The target is aspartate 1-decarboxylase.

Target sequence: MRIMLKSKIHRVQVTEANVNYVGSITVDRTLMEKADLLPGEKVLVVDNTNGNRLETYVLEGEADSGVICMNGGSARLVSPGDIITLLAFDVTDEINPPKKILVDDNNKFLQYV

Starting minibinder: NLYEQLSSPEIHRVLASRLLADALEMIKKEGPDSDRIKRMAKFALNQYEEHPAPETEATAAEVRRLMQ

Predicted starting complex, target first:
Amino acid sequence: MRIMLKSKIHRVQVTEANVNYVGSITVDRTLMEKADLLPGEKVLVVDNTNGNRLETYVLEGEADSGVICMNGGSARLVSPGDIITLLAFDVTDEINPPKKILVDDNNKFLQYV
Amino acid sequence: NLYEQLSSPEIHRVLASRLLADALEMIKKEGPDSDRIKRMAKFALNQYEEHPAPETEATAAEVRRLMQ
């Protein structure tokens, strides 16, 4: 079995931080649906602005809000206004095309890549 | 607990208000010049323009003024 890229949200802007919540990342539900991310799914967060990387899980945010909120300890590594990339992986014997998406400057779905 | 007490349109207006407040705070603490703060302010203003509310108009105007 291999670990294969399943989902990618490329270069979204972090909109909020909540250090006092459980460690997670809240993501606009429409972006989750487009990128094939489920609530509770493990993601790698890569901060394109500062180079930090962390693993966390996804919580569902309001659809079409553009919300990307860093919660708990992740808010100490990634700040509002940073540009980040989200990656999710599958453990599989099959080669399946990943769902990779681009967003506009308002974190709205733009296209698949 | 935002999602438990509000309708979807109200949630969008509250989010825009919070984004504007956060952007204003950061401009006051650090000044308007960093790319990060410029992105925060732009995102907040775009959310306000998409979901305008009378109670946030003054905050939006102040953010615009400070980012000039």

Nothing here is measured: every structure and every effect on binding is a computed prediction.

The first candidate makes two mutations in the binder's second helix, R36M and N46E. Arg36 hydrogen-bonds to the backbone of target Pro80 and lies against Pro80 and Gly81, while Asn46 hydrogen-bonds to target Asn106. The predicted verdict is a loss, so the starting design remains the incumbent. No reliable bound arrangement emerges. Methionine cannot donate arginine's hydrogen bond, and glutamate puts a charge where a neutral amide sat, so either could be responsible.

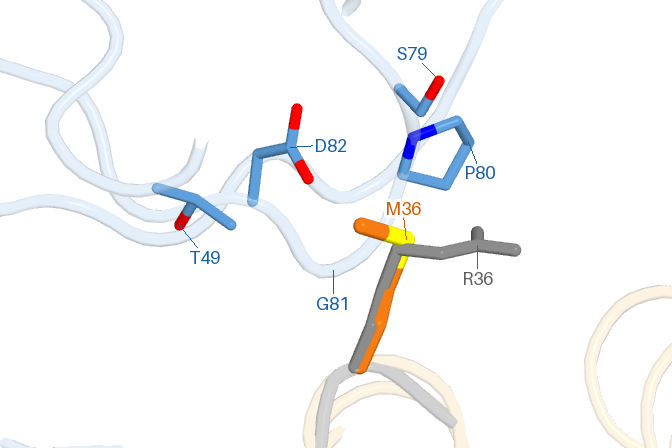
R36M overlaid on the incumbent's pose near target Pro80 and Gly81, with the old side chain gray, the new one orange and target residues blue. These views use one predicted model apiece and draw its polar contacts as dashes; some don't hold up in repeat predictions, and the text doesn't count them.

Y3N replaces a loop tyrosine near the binder's N-terminus that has no lasting contact with the target. Relative to the incumbent, it is predicted to be detrimental to binding. The candidate cannot be placed on the target with confidence, and the contacts do not explain why.

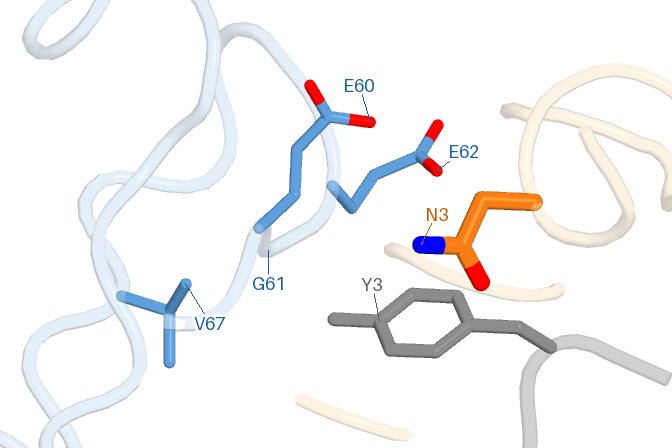
Y3N overlaid on the incumbent's pose, with target Glu60, Gly61, Glu62 and Val67.

H12Q changes a histidine in the binder's first helix that rests against Glu62 and Ser65 in a target loop. Modelled binding under H12Q is impaired, and the complex is too uncertain to read contacts from. Perhaps the flat ring fits this loop better than a flexible amide does.

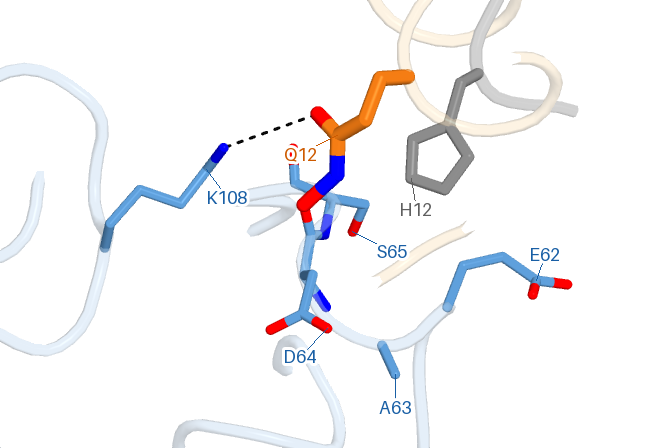
H12Q beside the target loop from Glu62 to Ser65, with target Lys108.

I11K also sits in the first helix, where Ile11 leans on target Glu62. This change greatly increases the binder's predicted affinity, and the candidate becomes the incumbent. Lys11 still lies along Glu62 and now forms a salt bridge with it, while binder Leu15 gains contact with target Ser65. Lysine probably suits the spot because its hydrocarbon stem preserves the packing while its charged tip pairs with the carboxylate.

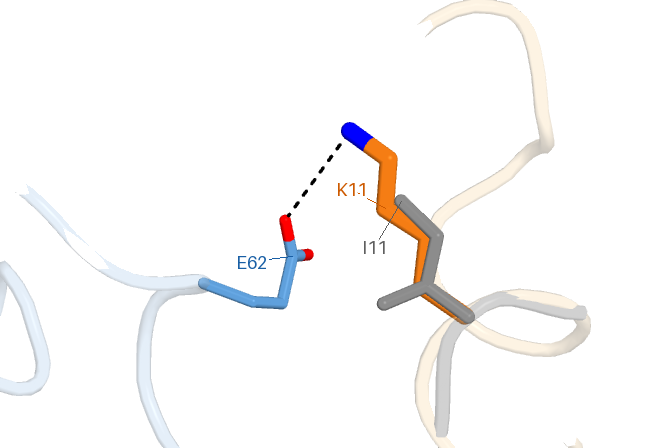
I11K next to target Glu62.

The next candidate combines D22Q and M40V. In the binder's first helix, Asp22 sits close to the like charge of target Glu16; in the second, Met40 touches target Pro80. With both in place, binding is expected to increase, and they join I11K in the incumbent. Gln22 hydrogen-bonds to the backbone of target Thr15, and binder Gln22, Val40 and Met26 all contact Pro80. Trading charge repulsion for a hydrogen bond is a plausible benefit, though this comparison cannot divide the credit between the mutations.

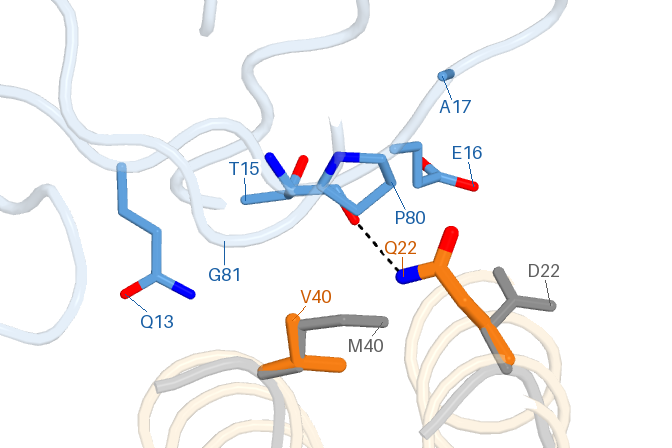
D22Q and M40V with target residues including Thr15, Glu16 and Pro80.

R18M and F43Q come together. Binder Arg18 forms a salt bridge with target Glu16, and binder Phe43 nestles among target Gln13, Thr15, Gly66, Asn106 and Asn107. Modelling suggests that the binder loses a great deal of affinity, and the pair is dropped. There is no dependable model of the complex. Removing a charge pair and removing a broad aromatic surface could each be costly, but their effects are not separated here.

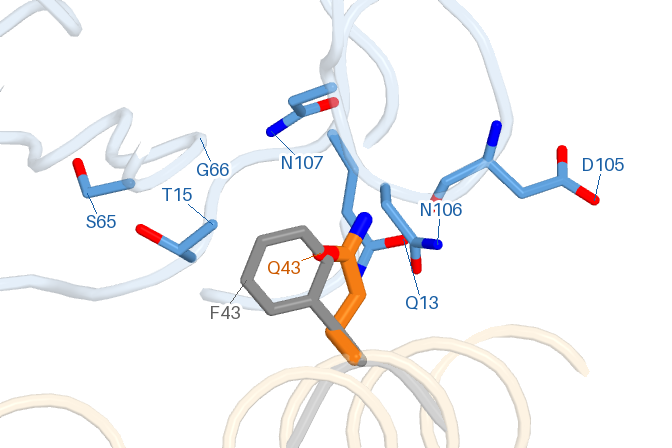
F43Q overlaid on the incumbent's pose among target Gln13, Thr15, Gly66, Asn106 and Asn107.

H12Q is now tried on the current incumbent, where His12 touches target Glu62 and Ser65 and also hydrogen-bonds to the backbone of Ala63. The computed verdict is a large loss. Gln12 keeps that hydrogen bond and the Ser65 contact but no longer reaches Glu62, and binder Asn46 stops nestling against target Asn106. As with the earlier H12Q candidate, the ring's shape may supply something that hydrogen bonding alone cannot.

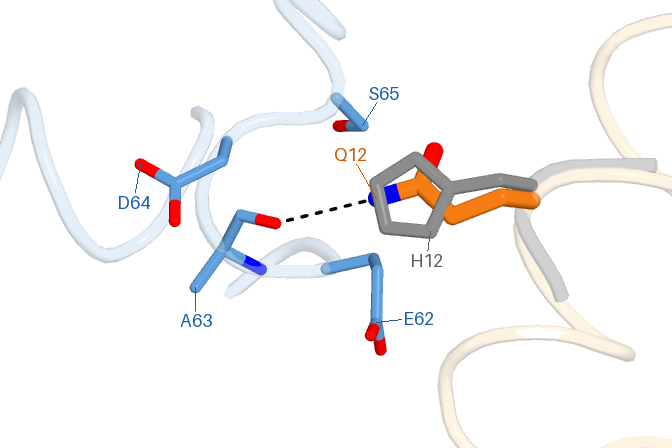
H12Q with target Glu62, Ala63, Asp64 and Ser65.

L15P replaces a leucine in the binder's first helix that lies against target Ser65 and Val67. The prediction is that it is strongly detrimental to binding. Pro15 makes no persistent contact, the binder shifts, and its Ser8 and Lys11 both let go of target Glu62. Proline lacks the backbone NH that a helix relies on, so distortion may compound the loss of leucine's packing.

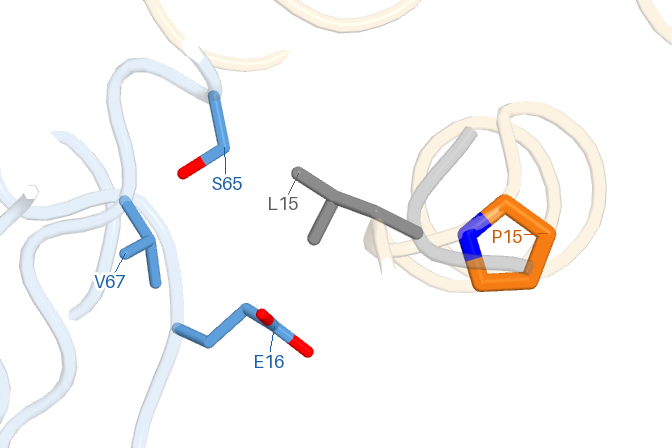
L15P with target Glu16, Ser65 and Val67.

E50G removes a side chain in the binder's second helix that forms a salt bridge with target Lys108. Predicted binding under E50G is roughly preserved, and the incumbent keeps Glu50. Gly50 has no stable contact with the target, which suggests that the bridge contributes little overall, as is common for charge pairs exposed to water.

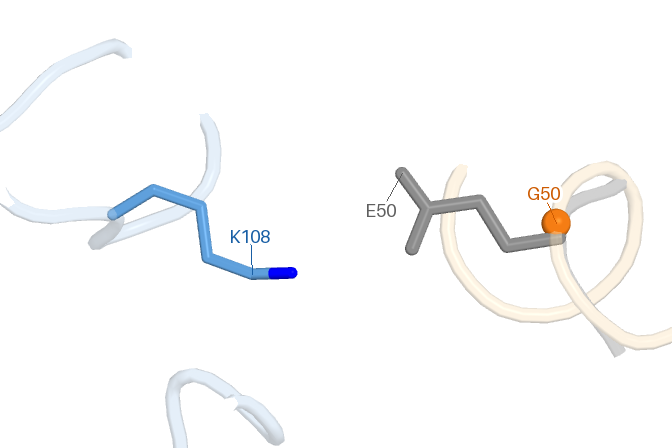
E50G with target Lys108.

R36Y alters the binder arginine that hydrogen-bonds to the backbone of target Pro80 and touches Gly81. The change sharply decreases computed affinity, and no convincing bound position is found. A rigid aromatic ring probably cannot reach the backbone carbonyl the way a long, flexible arginine does.

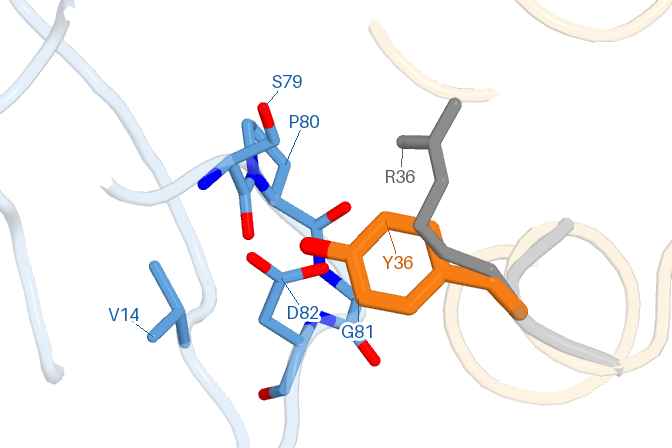
R36Y overlaid on the incumbent's pose near target Ser79, Pro80, Gly81 and Asp82.

K42R swaps one positive side chain for another in the binder's second helix, where Lys42 forms a salt bridge with target Asp105. Binding is expected to increase relative to the incumbent, and the mutation is carried forward. Yet Arg42 has no consistent contact with the target, not even with Asp105, so the contacts leave this gain unexplained.

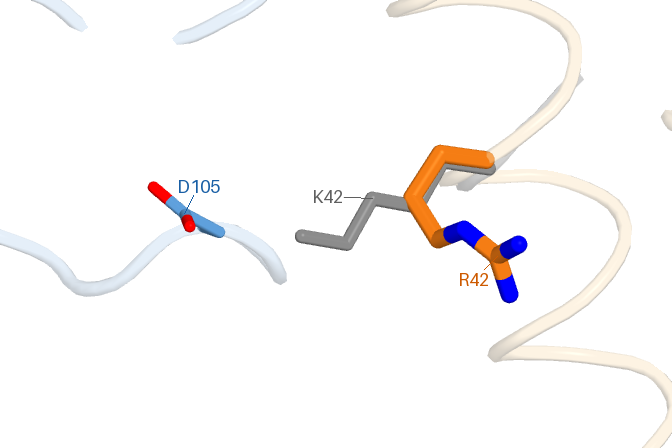
K42R with target Asp105.

L15F puts an aromatic ring in place of the binder leucine that meets target Ser65 and Val67. Modelling suggests a steep drop in affinity, with no trustworthy placement of the binder. Phenylalanine is hydrophobic too, so the likely problem is its size or shape against this loop.

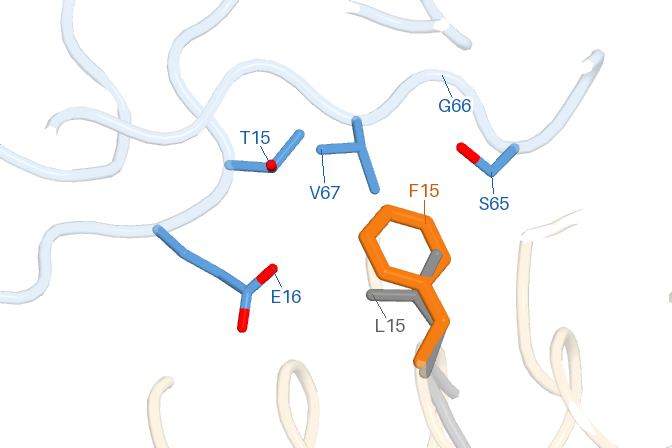
L15F overlaid on the incumbent's pose, with target Thr15, Glu16, Ser65, Gly66 and Val67.

Q22I replaces the binder glutamine that hydrogen-bonds to the backbone of target Thr15 and touches Pro80. The predicted verdict is a heavy loss. Ile22 rests against target Glu16 instead, and binder Leu15 loses contact with target Val67. Isoleucine's side chain cannot hydrogen-bond, so simply being uncharged appears insufficient at this position.

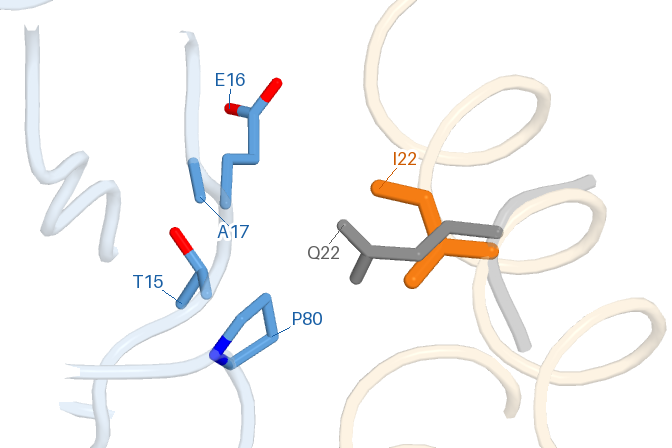
Q22I with target Thr15, Glu16, Ala17 and Pro80.

M26R changes a methionine in the binder's first helix that lies against target Pro80. Relative to the incumbent, it is predicted to be highly detrimental to binding. The bound geometry is unresolved, but a proline ring offers a nonpolar surface that plausibly suits methionine better than a charged group that needs water or a polar partner.

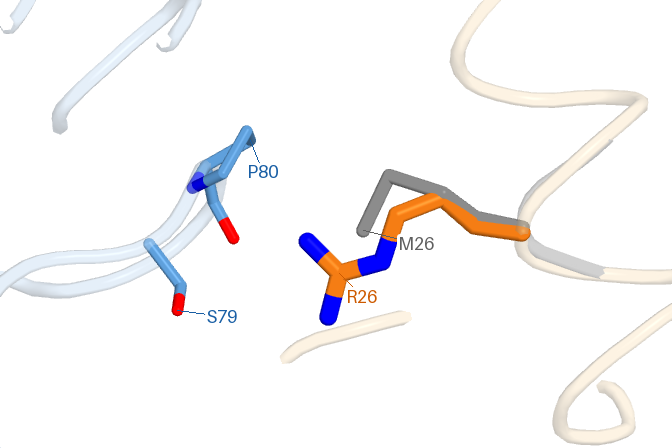
M26R overlaid on the incumbent's pose beside target Ser79 and Pro80.

L15V and R36S shorten two binder side chains: Leu15, which touches target Ser65 and Val67, and Arg36, which engages the target's Pro80 backbone and Gly81. Modelled binding under the pair is impaired. Val15 only grazes its partners, and Ser36 touches Gly81 without the hydrogen bond to Pro80. Binder Arg39 gains packing against Gly81, but binder Ser8 and His12 lose their contacts with target Glu62. Both replacements may be too short, though neither is tested alone.

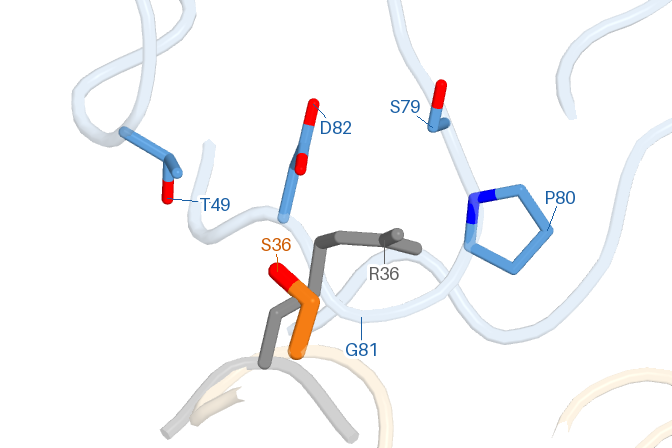
R36S near target Ser79, Pro80, Gly81 and Asp82.

Q22D restores the starting aspartate in place of the binder glutamine that contacts the target's Thr15 backbone and Pro80. The change greatly decreases predicted affinity, and the binder finds no well-defined position. A shorter, negative side chain probably gives up the hydrogen bond and renews the repulsion with target Glu16. Since binder Val40 is still present, this supports a contribution from Gln22 itself, while the value of M40V remains unknown.

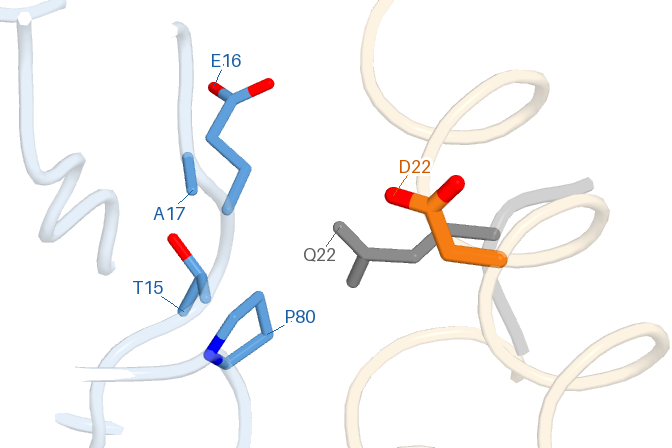
Q22D with target Thr15, Glu16, Ala17 and Pro80.

F43W enlarges the binder ring that sits among target Gln13, Thr15, Gly66, Asn106 and Asn107. Binding is expected to fall far below the incumbent's. No credible complex is available to inspect, but tryptophan may be too bulky for the site. The earlier candidate containing F43Q is also consistent with a close fit around phenylalanine, although it changes Arg18 as well.

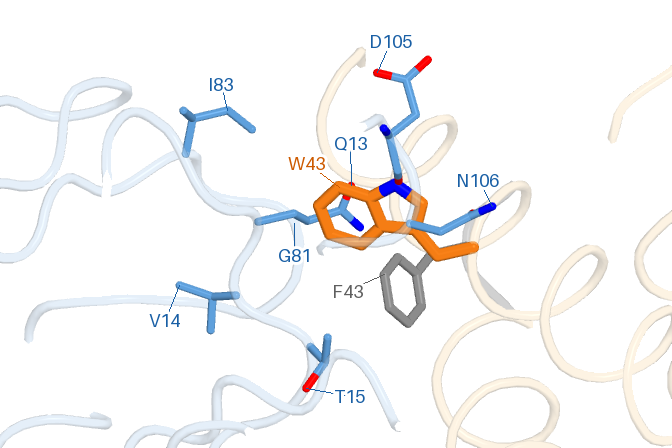
F43W overlaid on the incumbent's pose, with target residues including Gln13, Thr15, Ile83 and Asn106.

The best design overall carries I11K, D22Q, M40V and K42R. It is predicted to bind far better than the start, and its interface is modelled with confidence.

Its sequence is: NLYEQLSSPEKHRVLASRLLAQALEMIKKEGPDSDRIKRVARFALNQYEEHPAPETEATAAEVRRLMQ

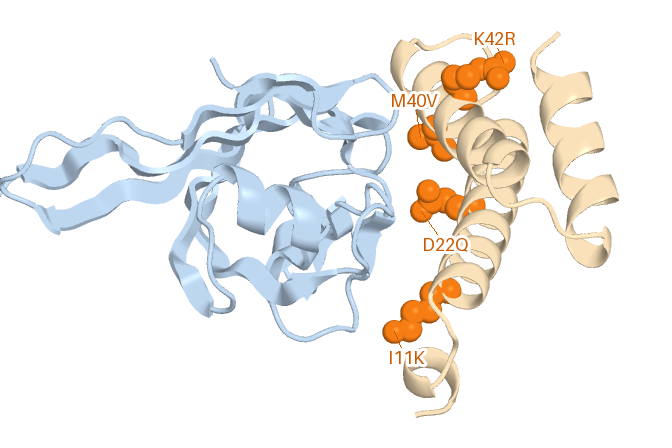
The whole final complex, with the target pale blue, the binder pale orange and the side chains that differ from the start as orange spheres.

The predictions favor a binder whose first helix fits closely along the target loop from Glu62 to Val67. That means lysine at binder position 11 to pair with Glu62, histidine at 12 to lie against the loop, and leucine at 15 to reach Ser65 and Val67. Near target Thr15 and Glu16, they favor a neutral hydrogen-bonding glutamine at binder position 22. Around target Pro80, they favor nonpolar methionine at 26 and an arginine at 36 that reaches the backbone. Phenylalanine suits position 43, between target Gln13 and Asn106, and arginine ranks above lysine at 42 for no evident reason. Binder Ser8, Arg18, Leu19, Arg39, Val40, Asn46 and Gln47 also line the modelled interface, but none is tested individually, and the Glu50 salt bridge looks dispensable.

The predictions disfavor aspartate or isoleucine at binder position 22, arginine at 26, glutamine at 12 and proline at 15. They also disfavor asparagine at 3, even though Tyr3 has no steady contact. Extra aromatic bulk is no shortcut on this largely polar surface: phenylalanine at 15, tyrosine at 36 and tryptophan at 43 are each predicted to weaken binding severely.